Student: The target is a bacterial HPt domain-containing protein: MTEAYRQELKSYLFSRFNLSDEQMNRMLPELLATLGRYMTNLEEKLKEGDLEQLGRAGHTMKGALLNLGLSQCAEIAYQIEIKGKSGAVDADFTGMVDSMRRLIDNYLE

The starting nanobody, numbered sequentially along its chain, is: QVQLVESGGGLVQAEGSLRLSCLVSGDISSFTTFGWYRQAPGKQREFVARITSTDITRYADSVRGRFTISKDNSKKTLYLQMGSLQPEDTAVYYCRLGGGRSYWGQGTQVTVSS

The two are predicted to dock like this:
Amino acid sequence: MTEAYRQELKSYLFSRFNLSDEQMNRMLPELLATLGRYMTNLEEKLKEGDLEQLGRAGHTMKGALLNLGLSQCAEIAYQIEIKGKSGAVDADFTGMVDSMRRLIDNYLE
Amino acid sequence: QVQLVESGGGLVQAEGSLRLSCLVSGDISSFTTFGWYRQAPGKQREFVARITSTDITRYADSVRGRFTISKDNSKKTLYLQMGSLQPEDTAVYYCRLGGGRSYWGQGTQVTVSS
């Protein structure tokens, strides 16, 4: 993760939650590790083909993304959630999950 | 608790091939991103390639088509197969476990002679 992306996240967490620099240094690695696990789970549910579970994984992902201020990513997660839970078999879930991975890699790499 | 040891570096002629290994001691099940980075003398460390725990790969443009990242979870080893090597690939290569938390290896030198 580049320093620019790190400072973006820190600025958001300070502005929304009033976290000190010390608190952010402790919490940010754990918040990102959780996001990474949720991303892995999302990809696993896509592979398995269970749309309801994929939608539930999208819901979980959305929550973690909103806590980090990643609104663009959270919108994709929301689309996965609602289309997965409704059984929208013609939705491009692979495209949505791939877009999500590409965007969050800036924070996980 | 987690340690990374790179090996397989060395001196190779241009257009040659080399395979790097990164042995991980400890539990890697909590990591979601596994990567290779490199640092040439006088330059910043740069991204080379990564593979996710779900086997999704990404490569820097400068190495796409020439390098292949892979992993063997049973051996706790990350690999970088480097082909068509050029003098510009000369660097210290580092493996990294990422996905929130981050751990780096000590590096292995790759030198490509013209």

Tutor: All structures and binding effects here are predicted by computation, not measured in a laboratory.

Student: What do the binder changes T52E and G99L do in the first round?

Tutor: They are predicted to weaken binding greatly. Originally, T52 in CDR2 grazes target R101, and G99 in CDR3 grazes target L32, A33 and L108. The variant has no reliable placement, so its contacts are unknown; the larger side chains may not fit.

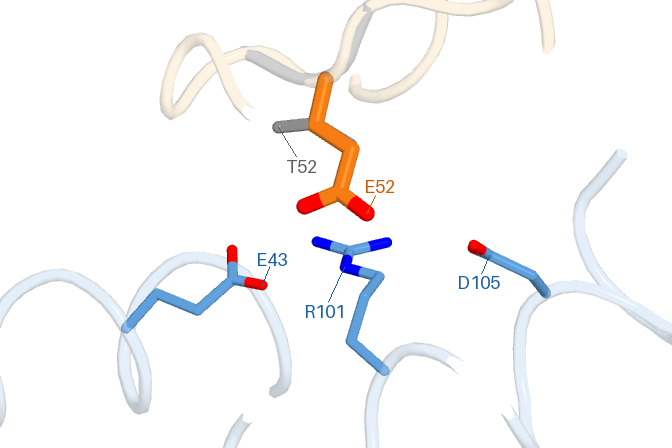
T52E overlaid on the earlier pose near target E43, R101 and D105, with the old side chain gray, the new orange and target residues blue. These views use one predicted model apiece and draw its polar contacts as dashes; the text follows the consensus of the predictions, so the two can differ.

Student: What about R50Y and T54N in CDR2?

Tutor: The pair ranks far lower, with no dependable pose. R50 forms salt bridges with target D105 and E109, while T54 rests against target T40 and hydrogen-bonds to E43. Tyrosine lacks the charge for those bridges, though either change could be responsible.

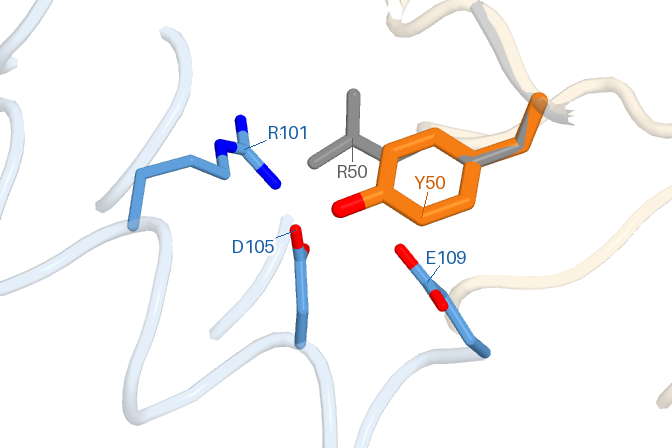
R50Y overlaid on the earlier pose near target R101, D105 and E109.

Student: And R96Q with R101S in CDR3?

Tutor: Predicted binding is much weaker. R96 hydrogen-bonds to the backbone of target E109, and binder R101 makes a salt bridge with target E30. The new arrangement is uncertain, but removing both positive charges plausibly costs attraction to this acidic surface.

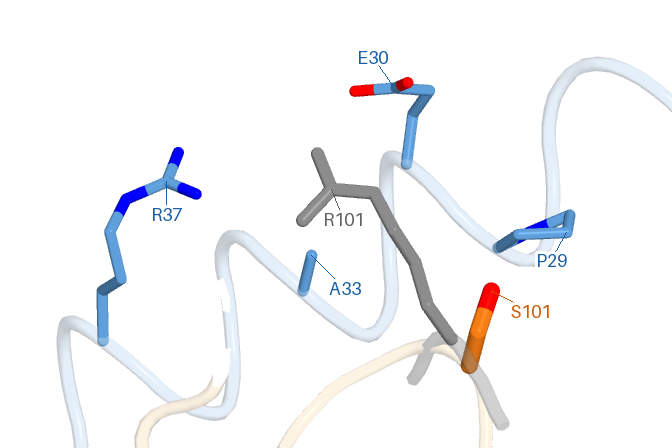
Binder R101S beside target P29, E30, A33 and R37.

Student: How do G98R and R101A fare?

Tutor: They rank far lower and cannot be placed with confidence. G98 has no stable target contact, and alanine cannot keep binder R101's bridge to target E30. An arginine elsewhere in the loop apparently does not compensate.

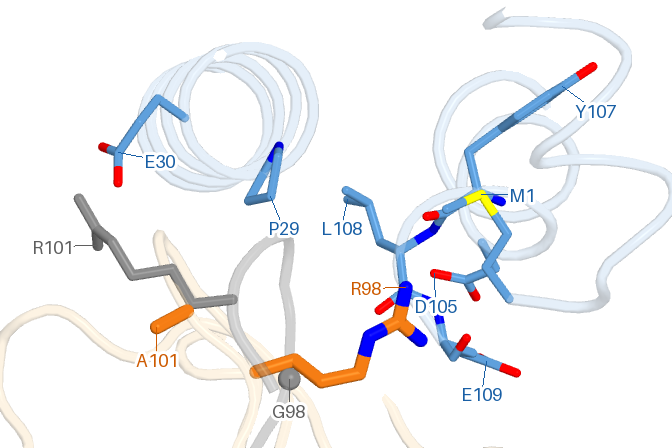
R101A and G98R overlaid on the earlier pose, with target residues including E30, D105 and E109.

Student: What happens with S30G and T33L in CDR1?

Tutor: Predicted binding is much stronger, making this the best design so far, and both changes carry forward. Position 30 makes no lasting contact either way. Neither does T33, but L33 nestles against target L108 and E109. The longer hydrophobic side chain probably helps, although it is not tested alone.

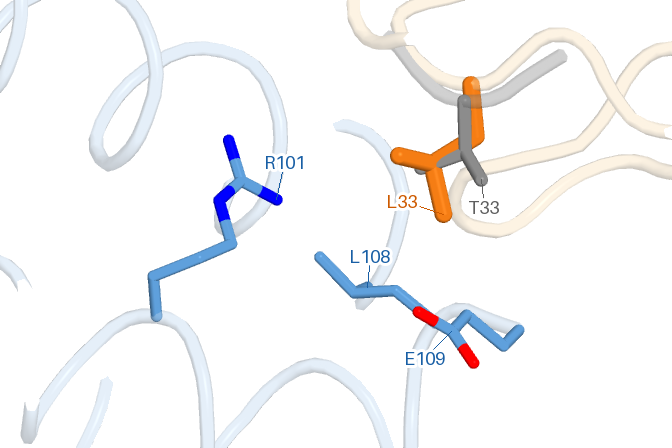
T33L beside target R101, L108 and E109.

Student: On that design, what about I28T and R101Y?

Tutor: The rank is about the same, so neither is kept. CDR1 position 28 stays out of steady contact. Binder R101 bridges to target E30 but lies near the positively charged R37; tyrosine instead lies against target P29 and E30, hydrogen-bonding to E30. That may be an even trade.

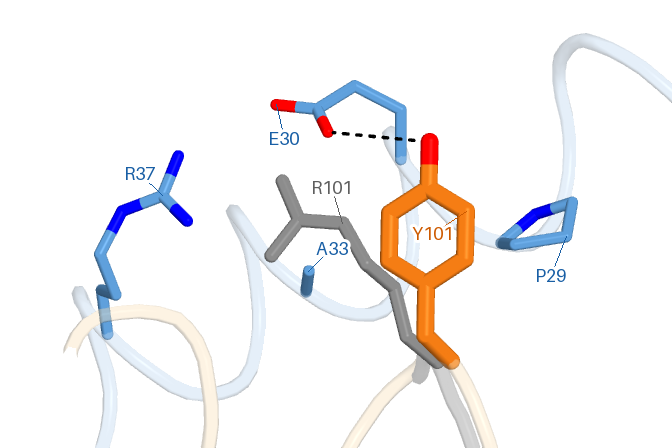
Binder R101Y beside target P29, E30, A33 and R37.

Student: What do T57K and G99P do?

Tutor: The predicted effect is strongly negative, leaving the pose unresolved. T57 in CDR2 has no consistent contact, but G99 shares a backbone-to-backbone hydrogen bond with target L108 in the best design so far. Proline lacks an amide hydrogen and stiffens the loop, which could disrupt that pairing.

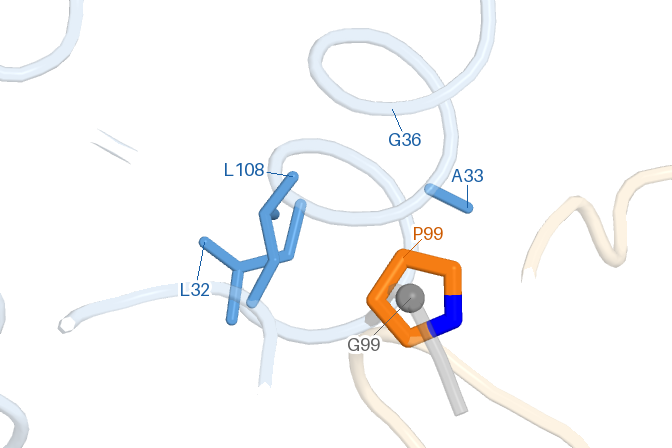
G99P beside target L32, A33, G36 and L108.

Student: And L33W with R50E?

Tutor: That variant ranks far lower, with no trustworthy placement. Glutamate would put negative charge where R50 pairs with target D105 and E109, and tryptophan may be too bulky for leucine's place against target L108.

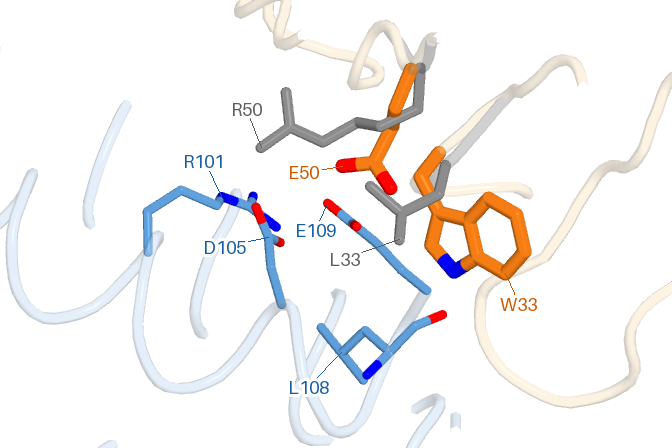
R50E and L33W overlaid on the earlier pose near target R101, D105, L108 and E109.

Student: How about T32N and R50N?

Tutor: They are predicted to weaken binding sharply, and the new contacts are unclear. T32 in CDR1 sits against target G36 and R37, where asparagine may fit poorly. Tyrosine, glutamate and asparagine at position 50 all lack positive charge, a plausible common cause, though each comes with another change.

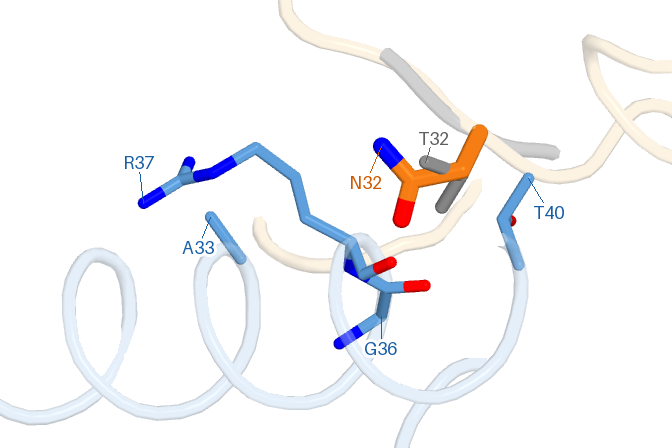
T32N beside target A33, G36, R37 and T40.

Student: What comes of L33T and G100S?

Tutor: Predicted binding is far weaker, without a settled pose. Restoring threonine presumably gives up leucine's contact with target L108 and E109. G100 in CDR3 skims target P29, L32, A33 and L108, so serine could also crowd that spot.

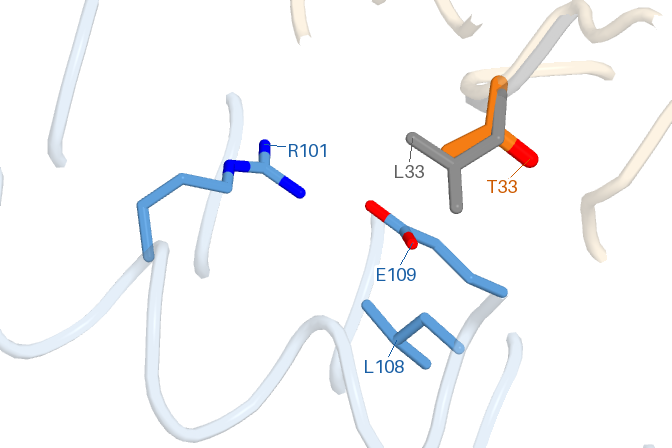
L33T overlaid on the earlier pose near target R101, L108 and E109.

Student: And L33P with binder R101V?

Tutor: These rank far lower, and no convincing complex emerges. Proline may distort CDR1 where leucine meets target L108, while valine can offer target E30 neither a salt bridge nor a side-chain hydrogen bond.

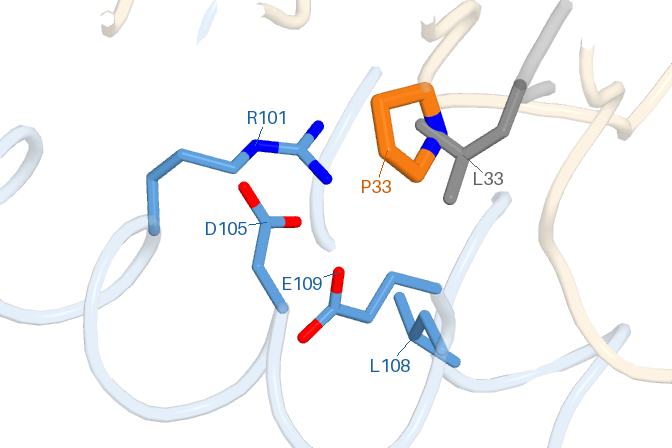
L33P beside target R101, D105, L108 and E109.

Student: What about S53A and R58L in CDR2?

Tutor: The predicted effect is large and negative. Position 53 brushes target T40 before and after, but R58's salt bridge to target E109 disappears, and leucine finds no steady partner. Binder F47 also loses contact with target E109, and T54 with target E44, while R50 is no longer near target R101. The lost bridge seems the likeliest cause.

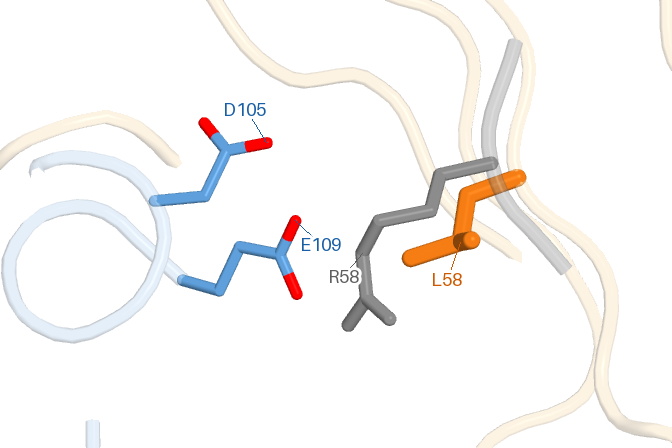
R58L beside target D105 and E109.

Student: What if S53A comes with R96L?

Tutor: Predicted binding is much weaker, and the placement is uncertain. S53 only brushes target T40, whereas R96 donates a hydrogen bond to the backbone of target E109. Leucine's side chain cannot do that, which may explain the drop.

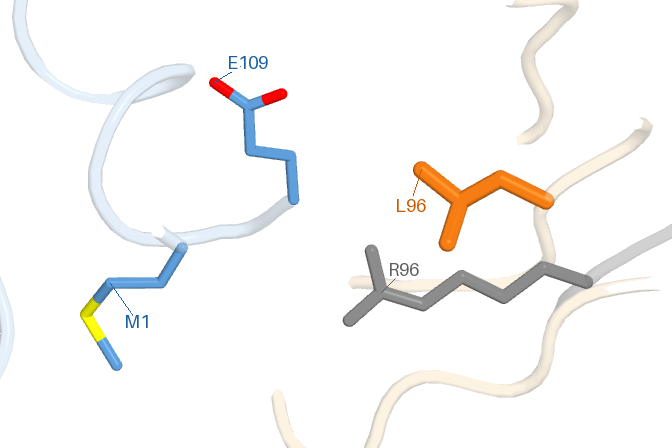
R96L beside target M1 and E109.

Student: How does the round with L33Q and G99Q go?

Tutor: It ranks far lower, with no reliable pose. Both original residues engage target L108, one through its side chain and one through its backbone. Glutamine may be too polar at 33 and too large at 99.

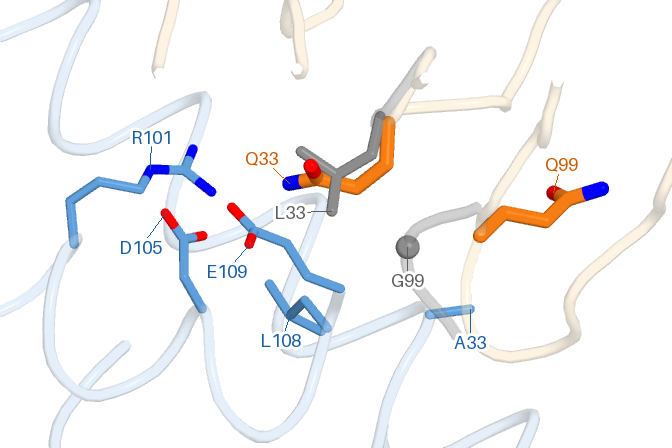
L33Q and G99Q beside target A33, R101, D105, L108 and E109.

Student: And S53T with binder R101Y?

Tutor: The pair is predicted to strengthen binding, and both join the best design so far. T53 hydrogen-bonds to target T40, which serine only grazes. Y101 trades the salt bridge to target E30 for a hydrogen bond, lies against P29, E30 and A33, and removes a like charge near R37. Since R101Y with I28T is about neutral, S53T may be the main contributor, but it is not isolated.

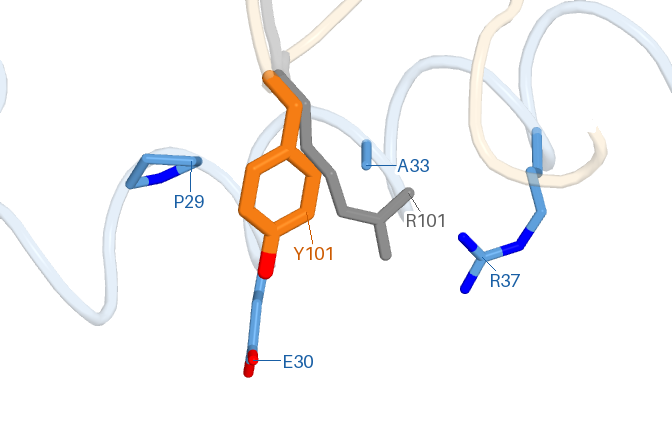
Binder R101Y beside target P29, E30, A33 and R37.

Student: What do F31V and T32S in CDR1 do?

Tutor: They rank higher, and both are kept. Position 31 has no persistent contact either way, and S32 still meets target G36 but no longer R37. Elsewhere, binder T52 now presses against target R101, and T54 against target E43. The local contacts do not explain the gain; perhaps smaller side chains let CDR2 settle closer.

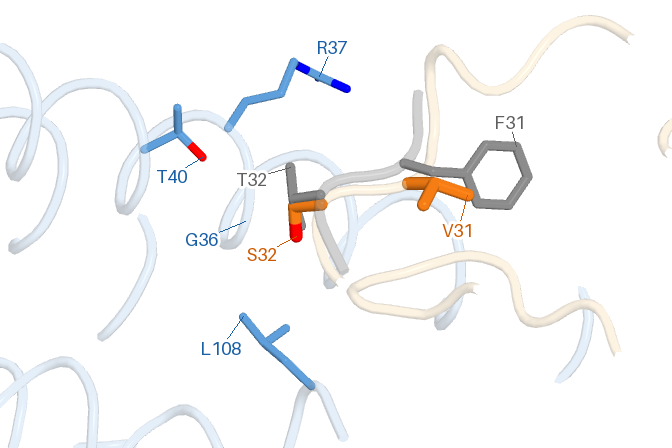
T32S and F31V beside target G36, R37, T40 and L108.

Student: Which design is best overall?

Tutor: The one carrying S30G, F31V, T32S, T33L, S53T and R101Y, which ranks far higher than the start and has a confidently predicted interface: QVQLVESGGGLVQAEGSLRLSCLVSGDISGVSLFGWYRQAPGKQREFVARITTTDITRYADSVRGRFTISKDNSKKTLYLQMGSLQPEDTAVYYCRLGGGYSYWGQGTQVTVSS

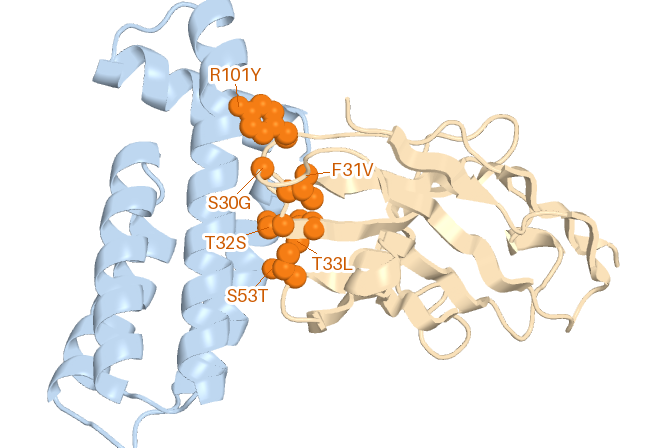
The final complex, with the target pale blue, the binder pale orange and side chains differing from the start as orange spheres.

Student: So what does this target want from a binder?

Tutor: On this mostly helical site, the predictions favor arginines at binder positions 50 and 58, facing the acidic patch of target D105 and E109. Keeping R96 also looks prudent, although its hydrogen bond is not among the final contacts. Around target L108, they favor a medium-sized hydrophobic leucine at 33 and glycine at 99 for backbone pairing.

They also favor small polar residues: serine at 32 against target G36, and threonines at 52, 53 and 54 against target R101, T40 and E43. Binder T54 adds a backbone hydrogen bond to target K47, and I56 leans on target E43. At binder 101, tyrosine or arginine can bond to target E30.

They disfavor removing positive charge near target E109, enlarging the CDR3 glycines, and placing polar, very bulky or proline residues at 33. Because every round pairs two changes, each single-position preference remains an inference.